User: The target is a cupin type-2 domain-containing protein from Clostridia: MLVKDIRECSYFAAEDGSILCELLHPLREGGKIALQCSIAHARIPAGKSTIPHKLQESAEVYYILEGEGVLHVDKEIVNVKPGRAVYVPPGAVQYLENTGDGELSFLCIVDPMWTAEQDRGQTQEGRMRHKHGAA
The starting design is an 83-residue minibinder: RLRPGDLTLDEFLEWIRRVNRRLGPGRAHRAVARAVEEFARRHDIDPDEIPPVRYTYTNPRGETWENTVTVRNGEVDLRGRLR
How does it sit on the target?

Reply: The binder's third strand pairs with the target's backbone, with L78, G80 and L82 hydrogen bonding to target N79, I77 and K75, respectively. Binder E75 and D77 form salt bridges with target K81 and R84. From the second strand, W65 lies against target K75, E76 and I77, while R30 in the second helix pairs with the target's acidic E68 and D101. All structures and binding effects here are computed predictions, not measurements.

User: What happens with R to Q at position 79 together with L to F at position 82?

Reply: In the third strand, R79 rests on target V78 and L82 on target K75. The pair of edits is predicted to destabilize the complex greatly, and no reliable pose emerges. This candidate alone cannot show which edit is responsible.

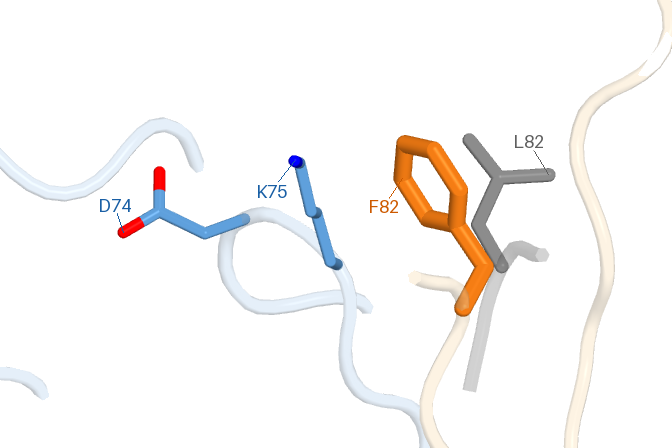
L to F at position 82 near target D74 and K75, with the old side chain gray, the new one orange and target residues blue. These views use one predicted model apiece and draw its polar contacts as dashes; only those that persist from model to model count as bonds in the text.

User: What about G to Y at position 26?

Reply: This loop glycine just grazes target V70 and T99. Tyrosine brings a large predicted loss, with the binder's placement uncertain. The ring may not fit, or the loop may need a backbone shape that glycine adopts easily.

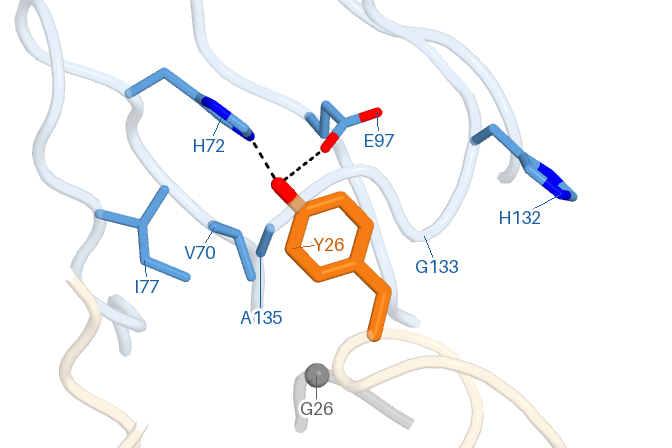
G to Y at position 26, with target V70, H72, I77 and E97.

User: And L to Q at position 78?

Reply: L78 lies against target N79 and hydrogen bonds to it through the backbone. The candidate is predicted to bind far worse and has no dependable pose. Glutamine offers the same backbone groups, so leucine's nonpolar side chain probably matters.

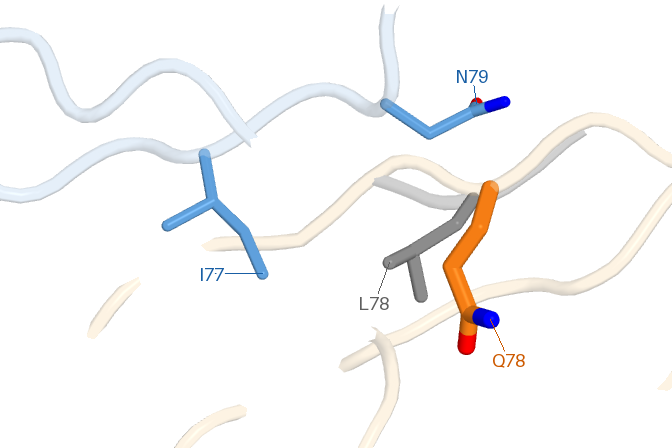
L to Q at position 78, beside target I77 and N79.

User: How does R to P at position 79 fare alongside L to Y at position 82?

Reply: These replace the strand residues that contact target V78 and K75. Predicted binding is sharply reduced, and the new contacts cannot be trusted. Proline lacks a backbone NH and often disrupts strands, while tyrosine adds bulk, so either could contribute.

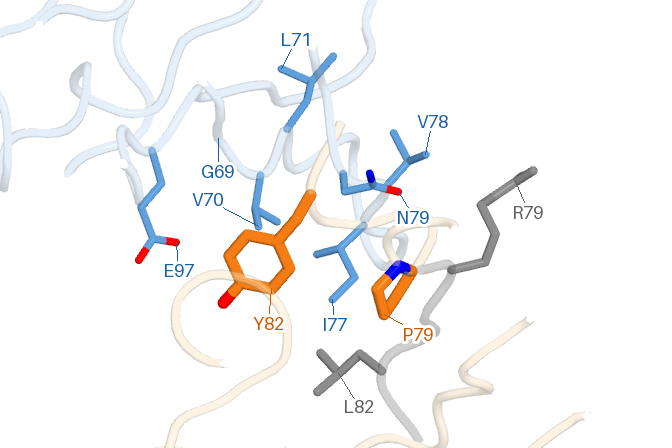
R to P at position 79 and L to Y at position 82, laid onto the parent's pose near target I77, V78 and N79.

User: What does R to K at position 30 do?

Reply: R30 reaches from the second helix to form salt bridges with target E68 and D101. Predicted binding is essentially unchanged, and the edit is not kept. Lysine retains only the bridge to D101, suggesting that the one to E68 is dispensable.

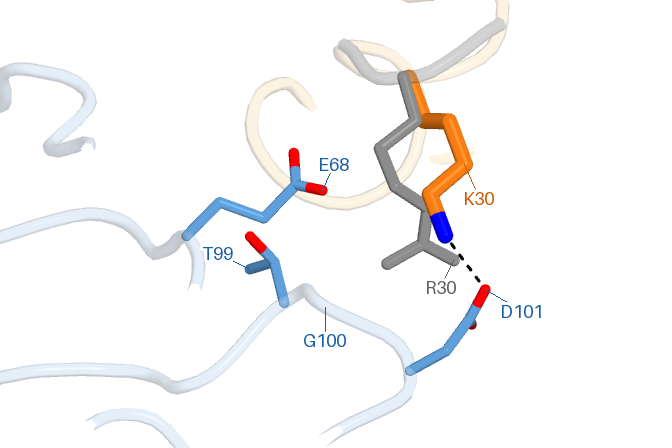
R to K at position 30, with target E68 and D101.

User: How about L to H at position 78?

Reply: This is again the strand leucine against target N79. The candidate is expected to be a much weaker binder, with no clear placement on the target. Histidine, like glutamine, is more polar than leucine and may pack poorly here.

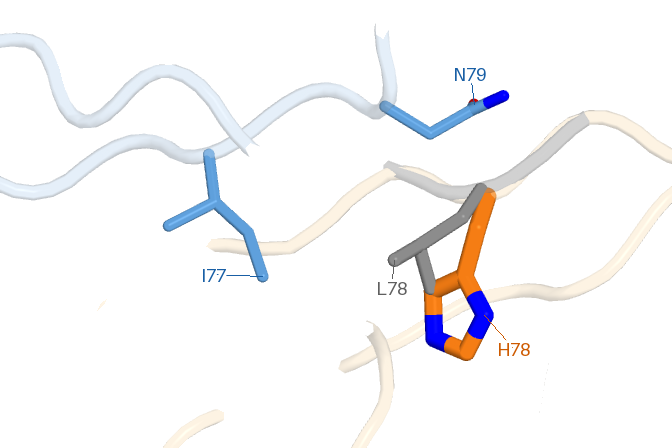
L to H at position 78, beside target I77 and N79.

User: And L to F at position 82 by itself?

Reply: L82 rests against target K75 and pairs with its backbone. Phenylalanine is predicted to bind worse, leaving the pose unsettled, perhaps because a rigid ring fits less well. The loss is smaller than with Q79 included, which suggests that edit carries its own cost.

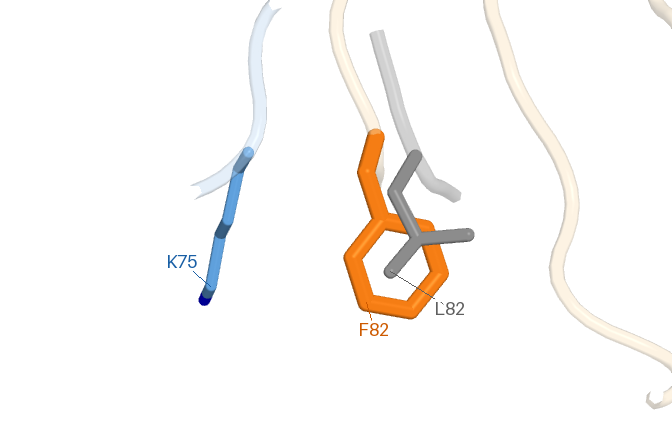
L to F at position 82, next to target K75.

User: What comes of N to A at position 67?

Reply: N67, in the second strand, only brushes target I77. Predicted binding is reduced, and no trustworthy pose results. So light a contact does not explain the loss, though asparagine might support the binder's own sheet.

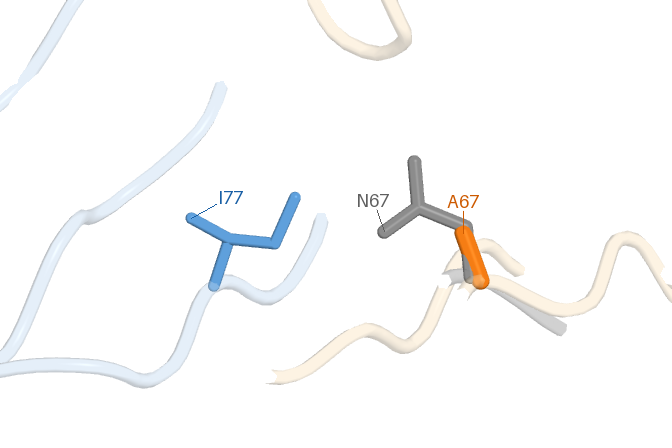
N to A at position 67, near target I77.

User: What about R to H at position 27?

Reply: R27 sits in the second helix, making glancing contact with target T99. The edit is predicted to stabilize the complex, so this candidate replaces the starting design as the parent sequence. H27 hydrogen bonds to target E97 and settles against T99. Its compact ring probably places a polar group at a distance that suits this patch better than arginine's long reach.

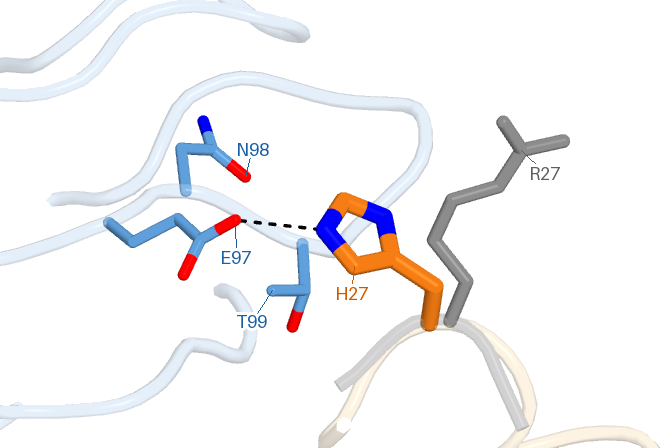
R to H at position 27, with target E97, N98 and T99.

User: On that parent, what does L to W at position 82 do?

Reply: Leucine holds this end of the paired strand against target K75. Tryptophan gives a large predicted loss and no well-defined pose. Every candidate with an aromatic residue here fares poorly, consistent with limited room for a ring.

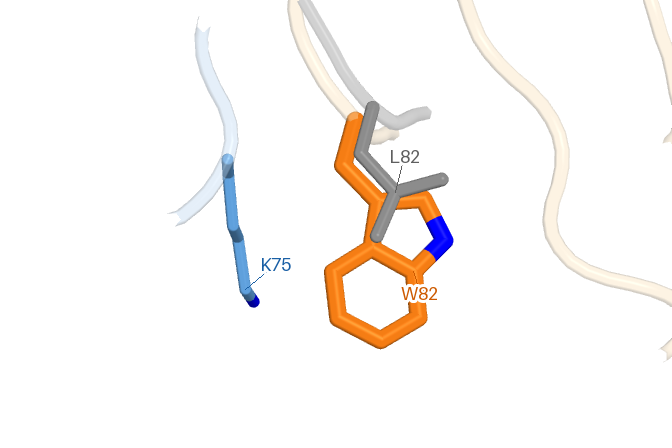
L to W at position 82, next to target K75.

User: And R to K at position 81?

Reply: R81, in the third strand, lies along target E76 and forms a salt bridge with it. Predicted binding stays about the same, so the parent keeps arginine. Lysine only skims target K75 and E76. Elsewhere, binder R30 gains packing against target D101, and binder D77 loses a salt bridge to target K81. The bridge to E76 appears to matter little.

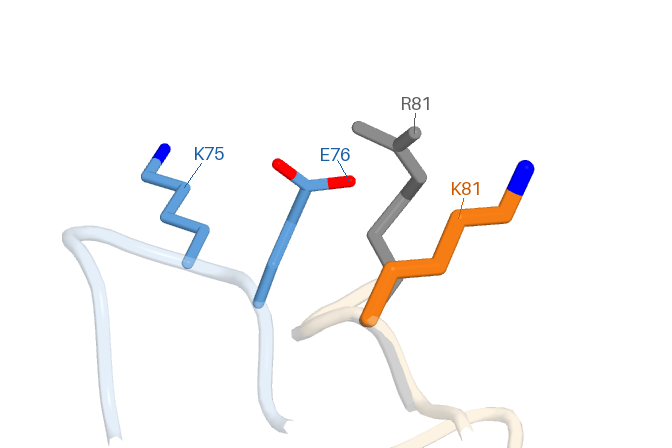
R to K at position 81, with target K75 and E76.

User: How does H to K at position 27 fare?

Reply: H27 hydrogen bonds to target E97 and leans on T99. The lysine candidate is expected to be a weaker binder. K27 makes no lasting contact with the target, so, as with arginine, a positive charge on a flexible chain seems insufficient to engage E97.

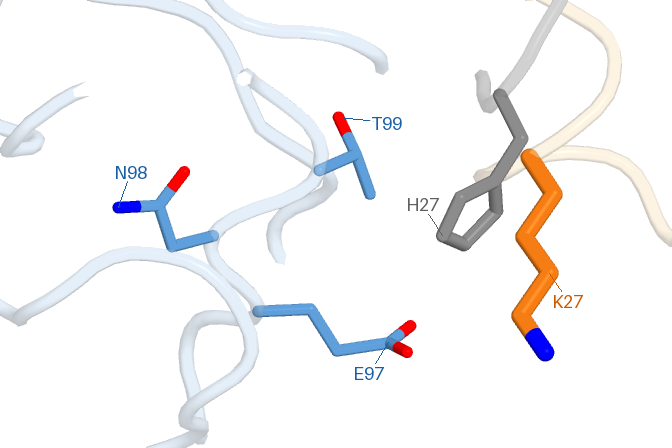
H to K at position 27, with target E97, N98 and T99.

User: And H to A at position 27?

Reply: This replaces the same ring beside target E97 and T99, and predicted binding is greatly reduced. Alanine scarcely reaches T99 and cannot make the side-chain hydrogen bond, a likely cause of the loss. Binder H29 now contacts target N79, while binder R81 loses its bridge to target E76.

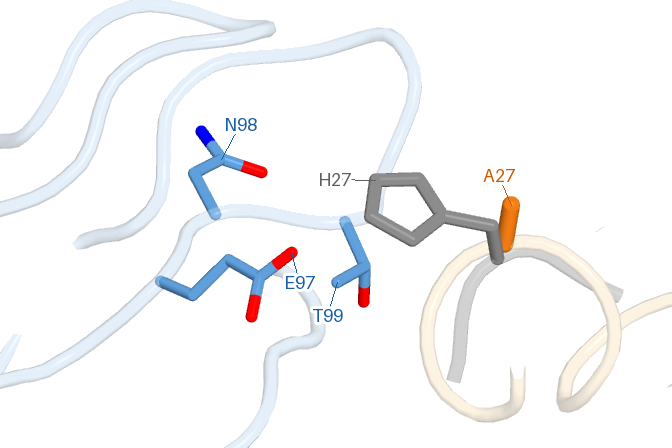
H to A at position 27, with target E97, N98 and T99.

User: What happens with G to A at position 26?

Reply: In the current parent, this glycine's backbone hydrogen bonds to target T99. Alanine is predicted to destabilize the complex severely. It presses against target V70, and binder H29 gains packing and a hydrogen bond with target N79, but the backbone bond disappears and H27 loses its hold on E97 and T99. Even a methyl group seems to displace this region, which also fits the tyrosine result.

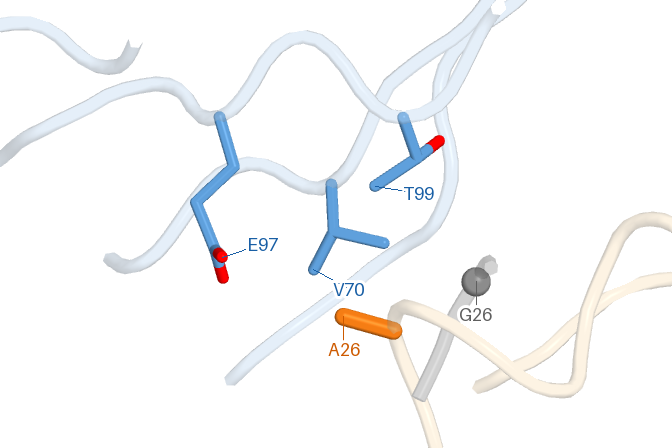
G to A at position 26, with target V70, E97 and T99.

User: What about H to N at position 29?

Reply: H29, in the second helix, lightly touches target E68 and N79. The candidate is predicted to bind better and becomes the parent sequence, carrying H27 and N29. Asparagine makes the same faint contacts, and binder R81 loses its bridge to target E76, so the contacts do not explain the gain.

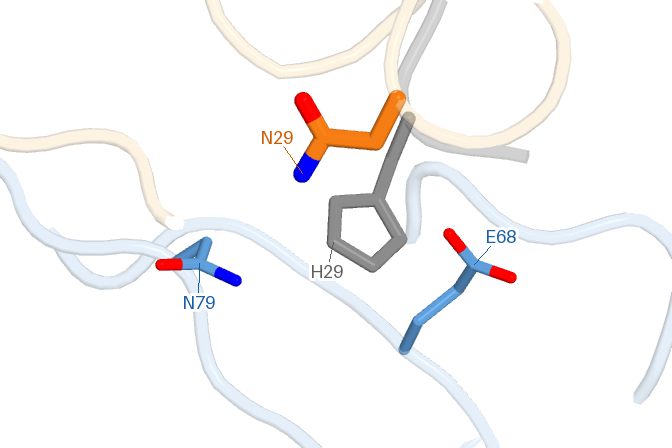
H to N at position 29, near target E68 and N79.

User: How does W to Y at position 65 do with T to F at position 70?

Reply: Both are in the second strand, where W65 spans target K75, E76 and I77 and T70 has no persistent target contact. Predicted binding is improved, and both edits join the parent sequence. Y65 rests on I77 alone, while F70 has no regular partner on the target. Binder N29 gains a hydrogen bond to target N79, and R30 stops packing against target E68. The smaller ring may let the binder settle differently, or phenylalanine may support its fold, but neither edit can be credited separately.

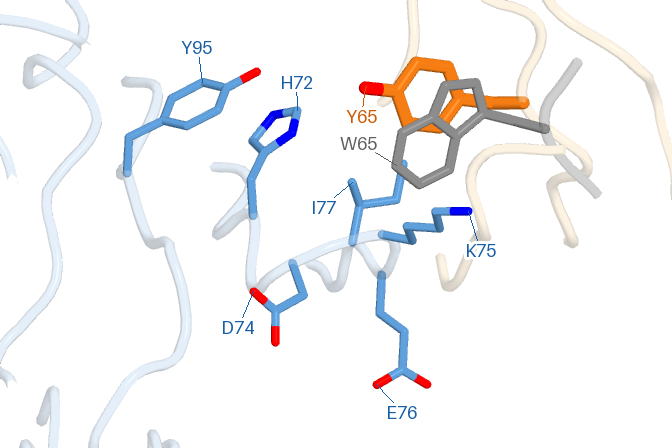
W to Y at position 65, with target H72, K75, E76, I77 and Y95.

User: What does L to Q at position 78 do in this background?

Reply: L78 still has its packing and backbone hydrogen bonds with target N79. The result is a large predicted loss. Glutamine preserves all those contacts, so they cannot account for it. As in the earlier candidates here, placing a polar group where leucine sits may be costly.

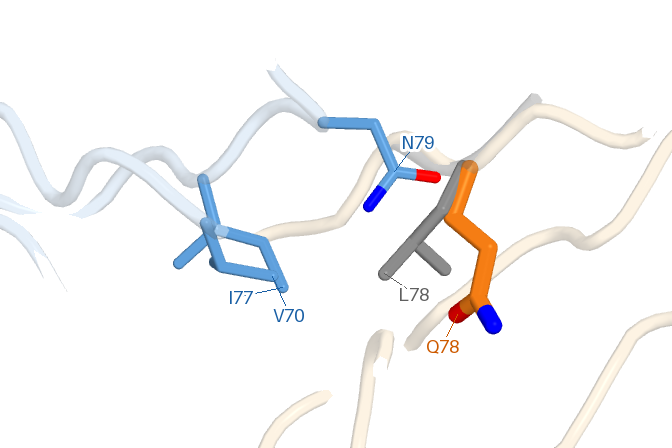
L to Q at position 78, with target V70, I77 and N79.

User: And R to Q at position 30 with R to K at position 72?

Reply: R30 forms a salt bridge with target D101, while R72, in the second strand, sits near the similarly charged target R84. Predicted binding is about unchanged, and neither edit is carried forward. Q30 hydrogen bonds to target E68 and D101, and K72 makes no consistent contact. Hydrogen bonds may substitute for the salt bridge, or reduced repulsion may offset its loss.

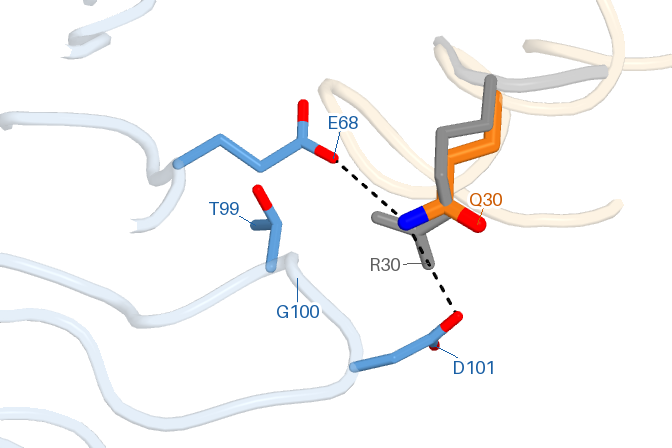
R to Q at position 30, with target E68 and D101.

User: Which design comes out best overall?

Reply: The one carrying H27, N29, Y65 and F70. It is predicted to bind far better than the start, and its interface is modelled with confidence. Its sequence is: RLRPGDLTLDEFLEWIRRVNRRLGPGHANRAVARAVEEFARRHDIDPDEIPPVRYTYTNPRGETYENTVFVRNGEVDLRGRLR

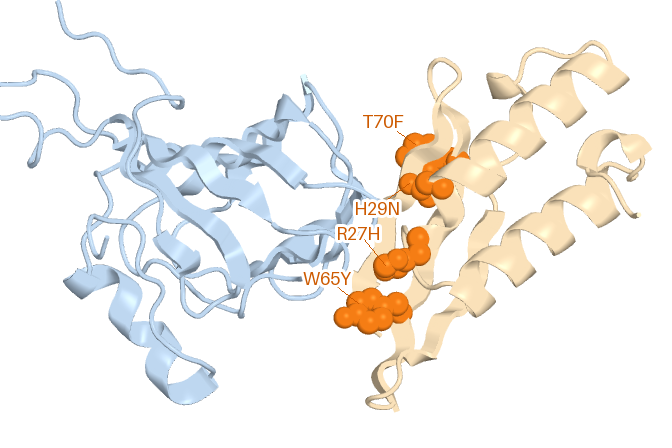
The whole final complex, with the target pale blue, the binder pale orange and side chains that differ from the start as orange spheres.

User: What does this target want from a binder?

Reply: The predictions favor a strand whose positions 78, 80 and 82 pair with the backbone of target N79, I77 and K75. They favor leucine at 78 and 82, with R79 left against target V78. The best design also retains acidic residues at 75 and 77 opposite target K81 and R84, though no edit tests them.

Beside that strand, they favor glycine at binder position 26, histidine at 27 to meet target E97 and T99, and asparagine at 29 facing target N79. Asparagine is preferred to alanine at 67, and Y65 over target I77 is supported together with F70. Positions 30 and 81 are more tolerant, each accepting lysine.

The edits to avoid, by these predictions, are polar replacements at 78, aromatic rings at 82, added bulk at 26, and tiny or long, flexible side chains at 27. Local fit appears to count for more here than the individual salt bridges tested.